# Editing a minibinder against a Halobacteriales HTH arsR-type domain-containing protein

Our target is an HTH arsR-type domain-containing protein from Halobacteriales.

Target sequence: MSNNDFTRQMPTAAGDSDEPVTLMLEGEDVFAAADAIGSSSRWDLLTAIAAEPRSIGELVDILDLSKGTVSVHVSKFEEAGILEANYSVSDDGGVEKEITLAVEELTMDLTTI

Starting minibinder: DDDDDDEDEEEVVKVILKEIDELLEQAEEIAKKKGSEEAEELVKDAKDGAKSLKDKKVNVDEAEKELEAVVLLLLAIG

Structure prediction before any mutation:
């Protein structure tokens, strides 16, 4: 990485405003992303969210994992910058955490590693 | 390749407590932006409570209840 402020830089729009949101992986970010996606269980979680935003409760049901395991998986993706969470009040007055993609592409330039 | 994906309770509690801290920082910024001294005091009290949780051996259920309370505070002052 040659530009310090630009590890999470917005896509460079050379005449196109609809470019996908991309996370360029360099250095320690490569390891964080690899750790996040390097489990079949975490891959299944990512796949479910890629289809559409999901609450923690929905992920528990879809994946047949404990709530604690889902929470830790989501945390790893959040630290890697791949997923993000939003909170709201559910219809029954409780709190709901909804998980969405933070980025649409992961890229890695093998010539610079 | 298929490692045990069950996380122990201590790791889950750590993740929850980190989330509480992050939400309280957001709540503090919101309270300051609104200029509400009452909201700032509520956030300060909540931050003191969260610090006390770190000194205790809390289980997942206790940590999750505190997280829910912090989320509701954040939404109420936002």

Every structure here is computed, and every verdict on binding comes from a prediction about the interface, with nothing measured.

## 1. Lys18Glu + Glu19Gln

We begin with neighbours on the binder's first helix. Lys18 forms a salt bridge with the target's Glu79. Glu19 packs and hydrogen-bonds with the target's Tyr87, but also sits near the like charge of Glu78.

With Lys18Glu + Glu19Gln, the binder is predicted to be looser than the running best, our starting design. The variant has no reliable pose, so we have no new contacts to read. Putting an acid opposite Glu79 plausibly turns attraction into repulsion, though either edit could be responsible.

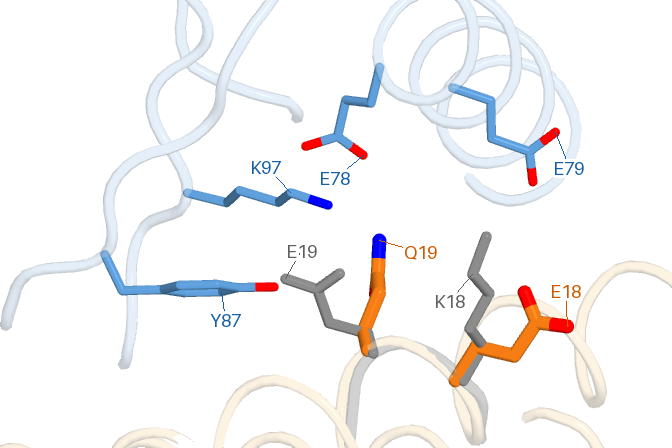
Lys18Glu + Glu19Gln, laid onto the earlier pose near Glu78, Glu79, Tyr87 and Lys97, with old side chains gray, new ones orange and target residues blue. The close-ups each come from a single predicted structure, whose polar contacts are dashed; the text follows the consensus of the predictions, so the two can differ.

## 2. Val15Phe + Glu68Ile

Val15, on the first helix, rests against the target's Ser75. Glu68, on the third, lies against the target's Val95 and hydrogen-bonds to its backbone.

In silico, this variant's affinity declines relative to the running best. No convincing complex emerges. Phenylalanine may be too bulky for valine's place, and isoleucine cannot make that hydrogen bond, but we cannot separate the effects.

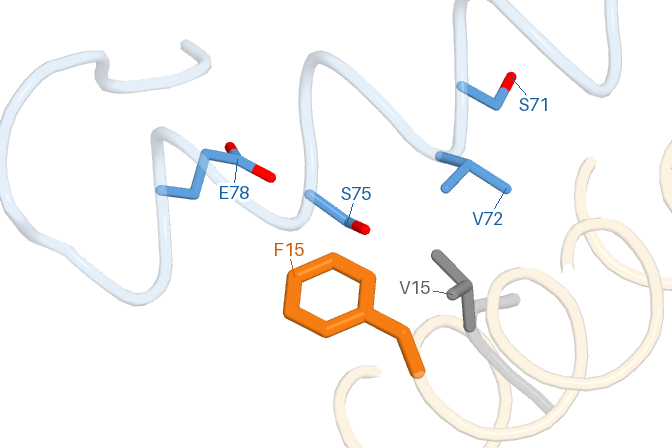
Val15Phe beside the target's Ser71, Val72, Ser75 and Glu78.

## 3. Lys18Arg

Now we exchange one positive side chain for another, at the lysine that pairs with the target's Glu79.

The predicted consequence for complex formation is essentially no difference. Arg18 keeps the salt bridge and also packs against Glu79, while the pose shifts and the binder's Glu19 stops packing on Tyr87. Either base seems to serve here, and we keep the starting design.

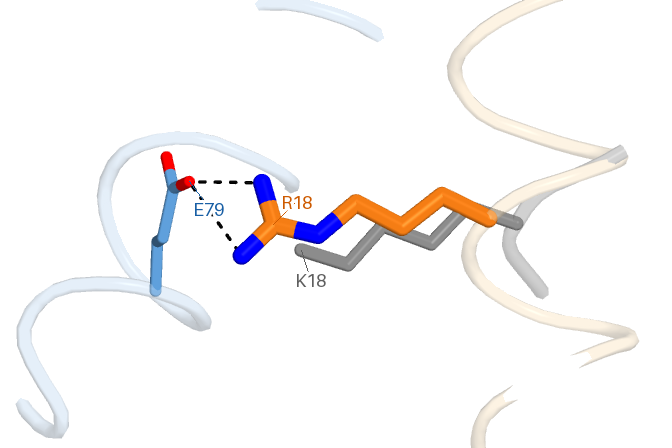
Lys18Arg with the target's Glu79.

## 4. Glu7Arg + Glu64Arg

Here we have a pair of charge reversals. Glu7, in the binder's N-terminal loop, only grazes the target's Thr69, Val72 and His73. Glu64, on the third helix, makes a salt bridge with the target's Lys67.

The model suggests a looser binder than the running best, and cannot place it with confidence. Arg64 would face a positive lysine, and Arg7 would enter a region flanked by the target's Arg42 and Lys76. Repulsion at either site is a reasonable guess.

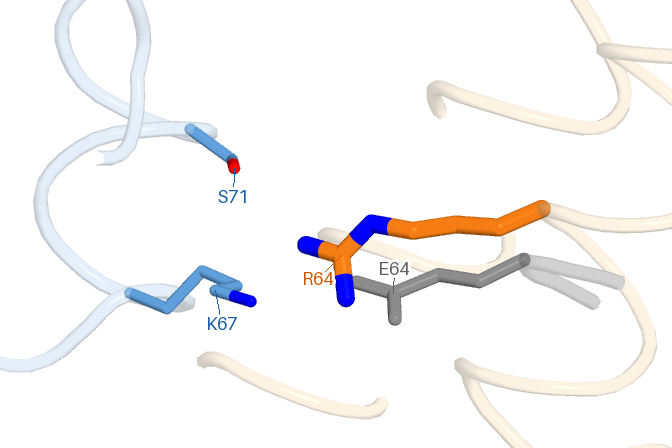
Glu64Arg near the target's Lys67 and Ser71.

## 5. Val12Thr

Val12, on the first helix, sits against the target's Gly68. Threonine has nearly the same shape, with a hydroxyl in place of a methyl.

Computed affinity falls below that of the running best, and no dependable pose is found. Glycine leaves room for a close approach to the target's helix, and a hydroxyl pressed into that space may give up water without finding a partner. Threonine is also somewhat unfavorable within a helix, although so is valine.

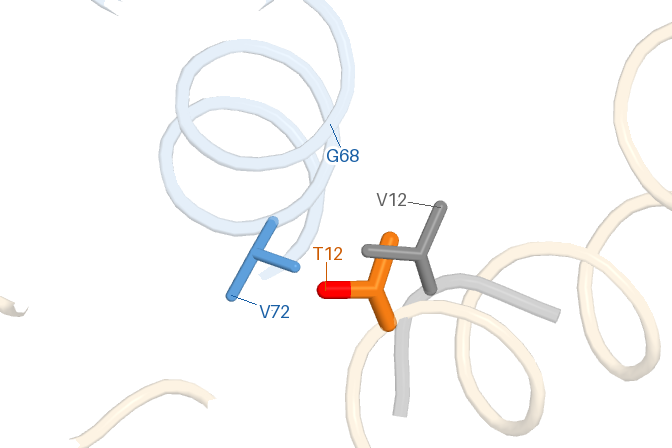
Val12Thr next to the target's Gly68 and Val72.

## 6. Glu19Arg

Recall that the binder's Glu19 bonds to the target's Tyr87 while lying close to Glu78. This edit reverses its charge.

For complex formation, the prediction is a loss, with the binding mode left unresolved. You might have expected arginine to pair with Glu78. But the target's Lys97 is also nearby, and a carboxylate may suit Tyr87 and Lys97 well enough to outweigh an acidic neighbour.

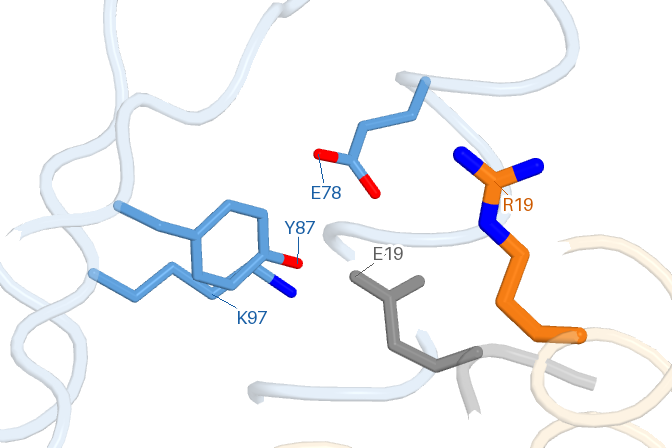
Glu19Arg among the target's Glu78, Tyr87 and Lys97.

## 7. Glu7Tyr

We return to the loop glutamate that brushes the target's Thr69, Val72 and His73, and give it an aromatic ring.

This binder is predicted to be much tighter than the running best. Tyr7 packs against Thr69, Val72, His73 and Lys76, and hydrogen-bonds to Arg42 and His73. The binder's Val15 also comes to rest on Val72. Tyrosine probably suits this patch because it offers both a broad face to cover the helix and a polar tip to reach bonding partners. We carry Glu7Tyr forward.

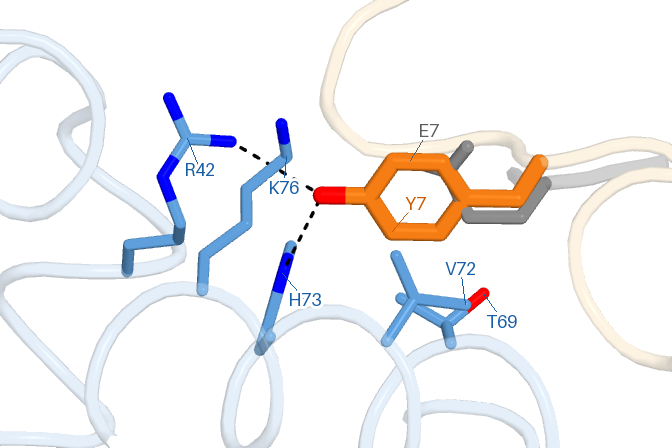
Glu7Tyr with the target's Arg42, Thr69, Val72, His73 and Lys76.

## 8. Glu19Leu + Glu64Arg

In our new running best, Glu19 has a salt bridge to the target's Lys97 alongside its packing and hydrogen bond with Tyr87. Glu64 still pairs with Lys67.

In silico, affinity drops sharply relative to the running best, and the variant finds no trustworthy pose. Leucine can supply neither of Glu19's polar interactions, and arginine would set like charges together at Lys67. Both are plausible costs, and we cannot apportion them.

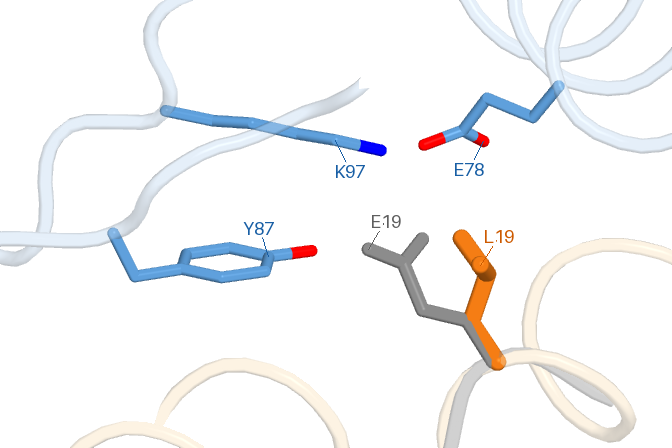
Glu19Leu, laid onto the earlier pose beside the target's Glu78, Tyr87 and Lys97.

## 9. Tyr7His + Glu68Gln

Tyr7 spans the target's helix from Thr69 to Lys76 and bonds to Arg42 and His73. Glu68 now simply packs against the target's Val95.

The expected effect on complex formation is a large loss. His7 still covers Thr69 and Val72, but the hydrogen bonds and the packing on His73 and Lys76 disappear. Gln68 stays against Val95. The contacts point toward histidine's shorter reach, although the edit at 68 may contribute too.

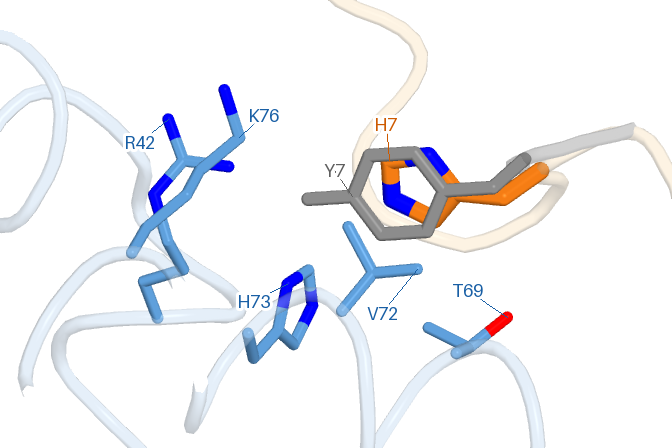
Tyr7His near the target's Arg42, Thr69, Val72, His73 and Lys76.

## 10. Asp4Tyr

Further out along the binder's loop, Asp4 hydrogen-bonds to the target's Ser39 and forms a salt bridge with Arg42.

The modelled binder is on par with the running best. Tyr4 lies against the target's Ser41 and Leu65 and bonds to Asp44. The binder's Asp5 takes over the bridge to Arg42, while giving up its hydrogen bonds to Ser41 and Thr69. The loop appears to trade one set of interactions for a comparable one, so we leave this edit behind.

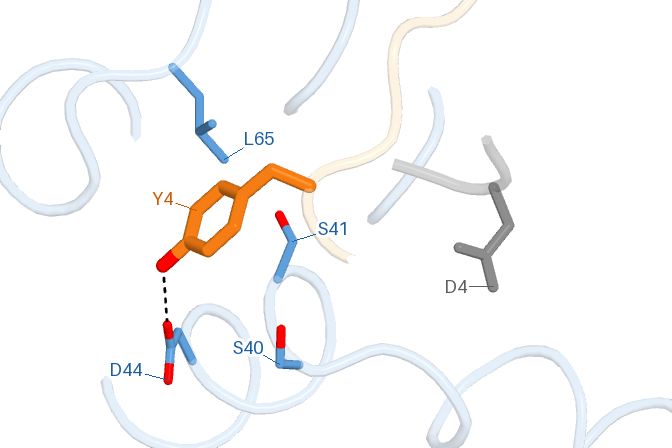
Asp4Tyr, with the old binder laid onto the new pose, near the target's Ser40, Ser41, Asp44 and Leu65.

## 11. Leu23Ile + Glu68Ile

Both these binder residues lean on the target's strands: Leu23, from the first helix, on Tyr87, and Glu68 on Val95.

Predicted affinity declines relative to the running best. Ile23 still meets Tyr87, but Ile68 holds no lasting contact with the target, and the binder's Asp5 loses its bond to Ser41. Perhaps the shorter, branched isoleucine cannot reach Val95 as glutamate does, though Leu23Ile may share the blame. Notice that a more hydrophobic residue need not pack better.

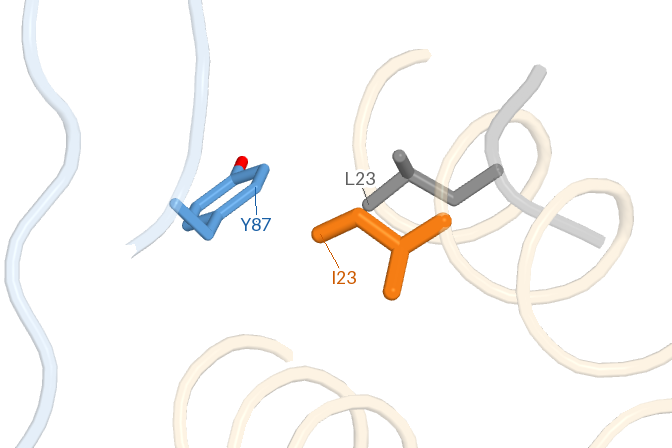
Leu23Ile beside the target's Tyr87.

## 12. Tyr7Gln

This time we change Tyr7 alone. Glutamine can hydrogen-bond, but has no ring to lay across the target's Thr69, Val72, His73 and Lys76.

The computed consequence for complex formation is a loss. Gln7 makes no persistent contact. Elsewhere, the backbone of the binder's Asp5 lets go of Thr69, and its Leu75 comes off Ser88. As with the original glutamate, a flexible polar chain seems unable to settle here, which suggests that the ring helps hold the loop in place.

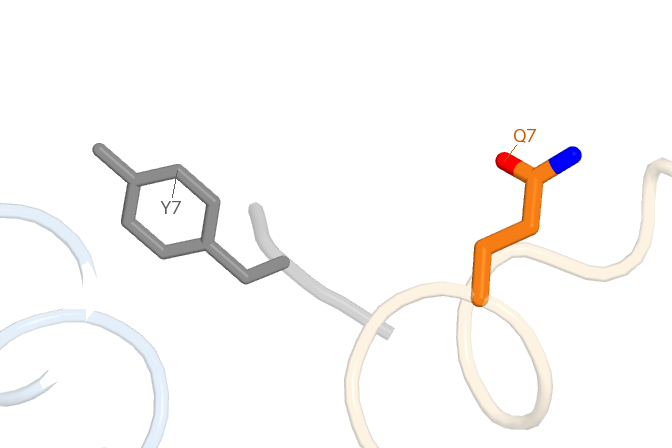
Tyr7Gln, with the old binder laid onto the new pose and no target residue near enough to draw.

## 13. Val71Ala

Val71, on the binder's third helix, packs against the target's Tyr87 and Val95. Alanine trims it to a single methyl.

The prediction is a tighter binder than the running best. Ala71 keeps both partners, and the binder's Glu64 now packs on Lys67, although Asp5 loses its bonds to Ser41 and Thr69. The contacts alone do not clearly explain the gain. A smaller side chain may let the helix seat more comfortably, and alanine also favors helical structure more than valine does. We carry Val71Ala forward alongside Tyr7.

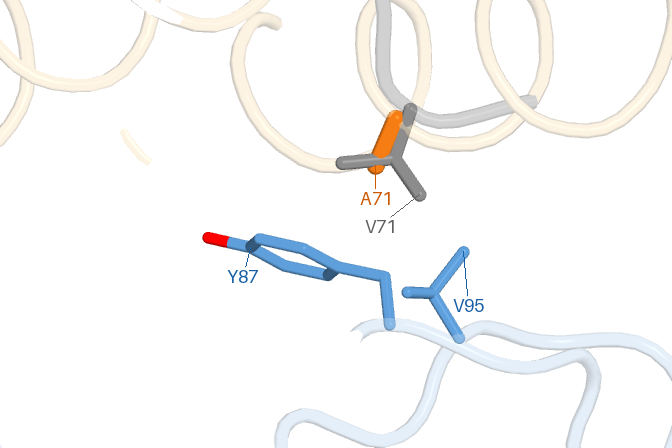
Val71Ala against the target's Tyr87 and Val95.

## 14. Leu67Gln + Leu75Arg

We stay on the third helix and make two leucines polar. Leu67 just skims the target's Tyr87, while Leu75 lies across Tyr87, Ser88 and Val89.

In silico, affinity falls relative to the running best. The pose shifts: Arg75 pairs with the target's Asp92 and packs on Gly94, and Gln67 only brushes Lys67. The first helix gains contacts with the target's Ser71 and Val72. However, the Lys18 bridge to Glu79, the Glu19 bond to Tyr87 and Glu64's packing on Lys67 all go. The new interactions apparently fail to repay those losses, whichever edit drives the shift.

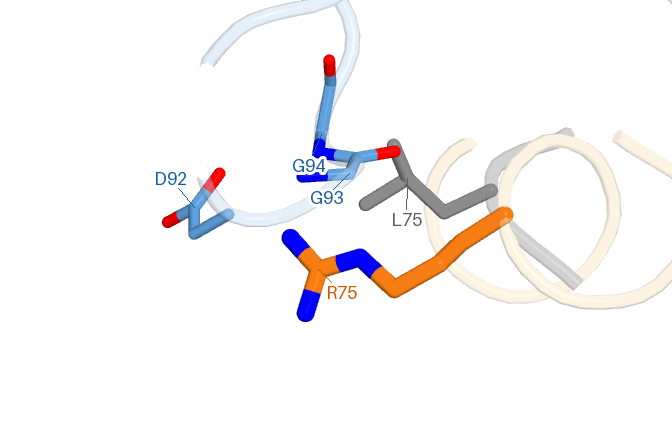
Leu75Arg, with the old binder laid onto the new pose, beside the target's Asp92, Gly93 and Gly94.

## 15. Glu19Tyr

Now we put a tyrosine at Glu19, which packs and bonds with the target's Tyr87 and pairs with Lys97.

The forecast for complex formation is a large loss. Tyr19 hydrogen-bonds to Glu78 and Lys97 and packs on Lys97, but the salt bridge and the hold on Tyr87 are gone. Every replacement we have seen here removes the negative charge, and every variant carrying one fares worse. A carboxylate serving both Tyr87 and Lys97 seems to be what this site prefers.

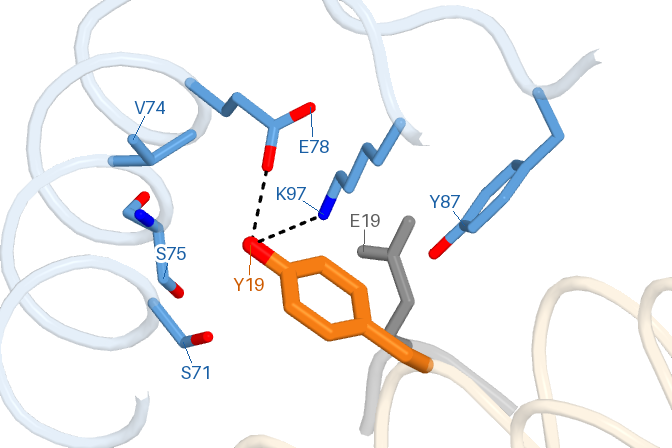
Glu19Tyr amid target residues including Ser75, Glu78, Tyr87 and Lys97.

## 16. Asp6Glu

Asp6, in the binder's loop, has no stable contact with the target. Glutamate lengthens it by a methylene.

The binder is predicted to be about as tight as the running best. Glu6 finds no regular partner either. With the charge unchanged and the side chain probably in solvent, there is little to gain or lose, and we retain Asp6.

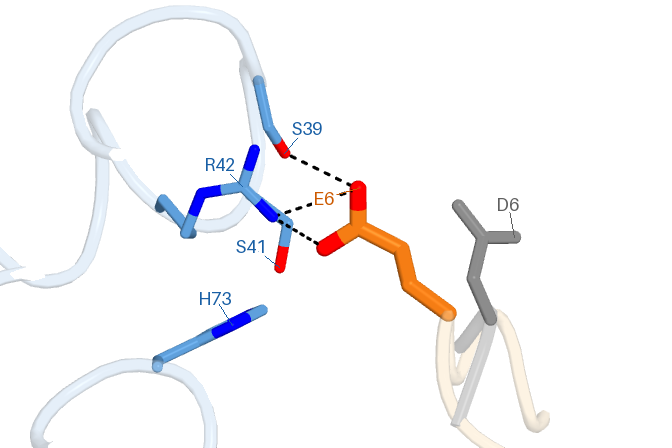
Asp6Glu in the vicinity of the target's Ser39, Ser41, Arg42 and His73.

## 17. Asp4Tyr + Glu64Phe

In the running best, Asp4 no longer holds on to the target. Glu64 both packs against the target's Lys67 and forms a salt bridge with it.

Modelled affinity improves over the running best. Tyr4 makes no sustained contact, while Phe64 spreads over Lys67, Gly68 and Ser71. A flat ring lying along the lysine's hydrocarbon stem and the opening left by glycine could outweigh the lost bridge. Asp4Tyr alone was neutral in an earlier design, which also points toward Phe64, but we never see Glu64Phe by itself. We keep both edits.

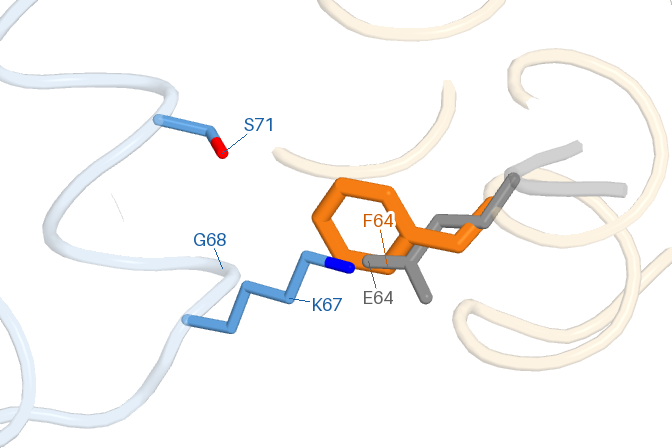
Glu64Phe against the target's Lys67, Gly68 and Ser71.

## What this target wants from a binder

Our best design overall carries Asp4Tyr + Glu7Tyr + Glu64Phe + Val71Ala. It has a confidently modelled interface and is predicted to bind far better than the starting design.

Final sequence: DDDYDDYDEEEVVKVILKEIDELLEQAEEIAKKKGSEEAEELVKDAKDGAKSLKDKKVNVDEAFKELEAVALLLLAIG

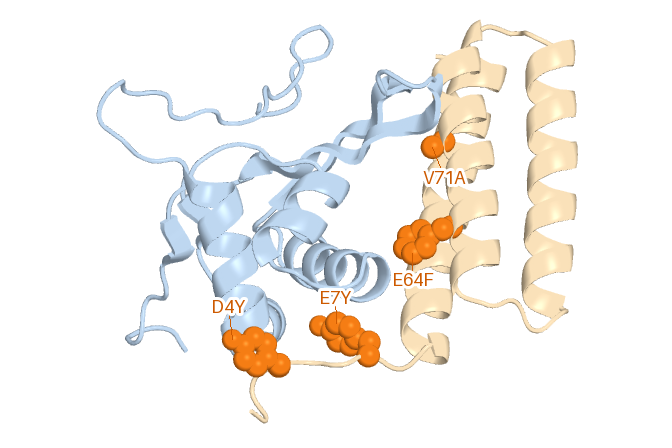
The whole final complex, with the target pale blue, the binder pale orange and the side chains that differ from the start as orange spheres.

So what do the predictions favor? Along the target's helix from Lys67 to Lys76, they favor aromatic and nonpolar cover. The clearest case is tyrosine at binder position 7, whose ring packs across the helix while it bonds to Arg42 and His73. Valines at 12 and 15 cover Gly68 and Val72, and phenylalanine at 64 appears to suit the surface around Lys67.

Among the charged positions, they favor lysine or arginine at binder position 18, facing Glu79, and glutamate at 19, facing Tyr87 and Lys97. The binder's Asp5 pairs with Arg42, while positions 4 and 6 tolerate the edits we tried.

Against the target's strands, they favor a small side chain, alanine, at binder position 71. Around it, Leu23 and Leu75 meet Tyr87, and Glu68 and Leu72 meet Val95.

The predictions argue against threonine at 12, a flexible polar chain at 7, and giving up the carboxylate at 19. Less directly, because these came in paired edits, they discourage histidine or arginine at 7, bulk at 15, an acid at 18, arginine at 64, isoleucine at 68, and making Leu67 and Leu75 polar.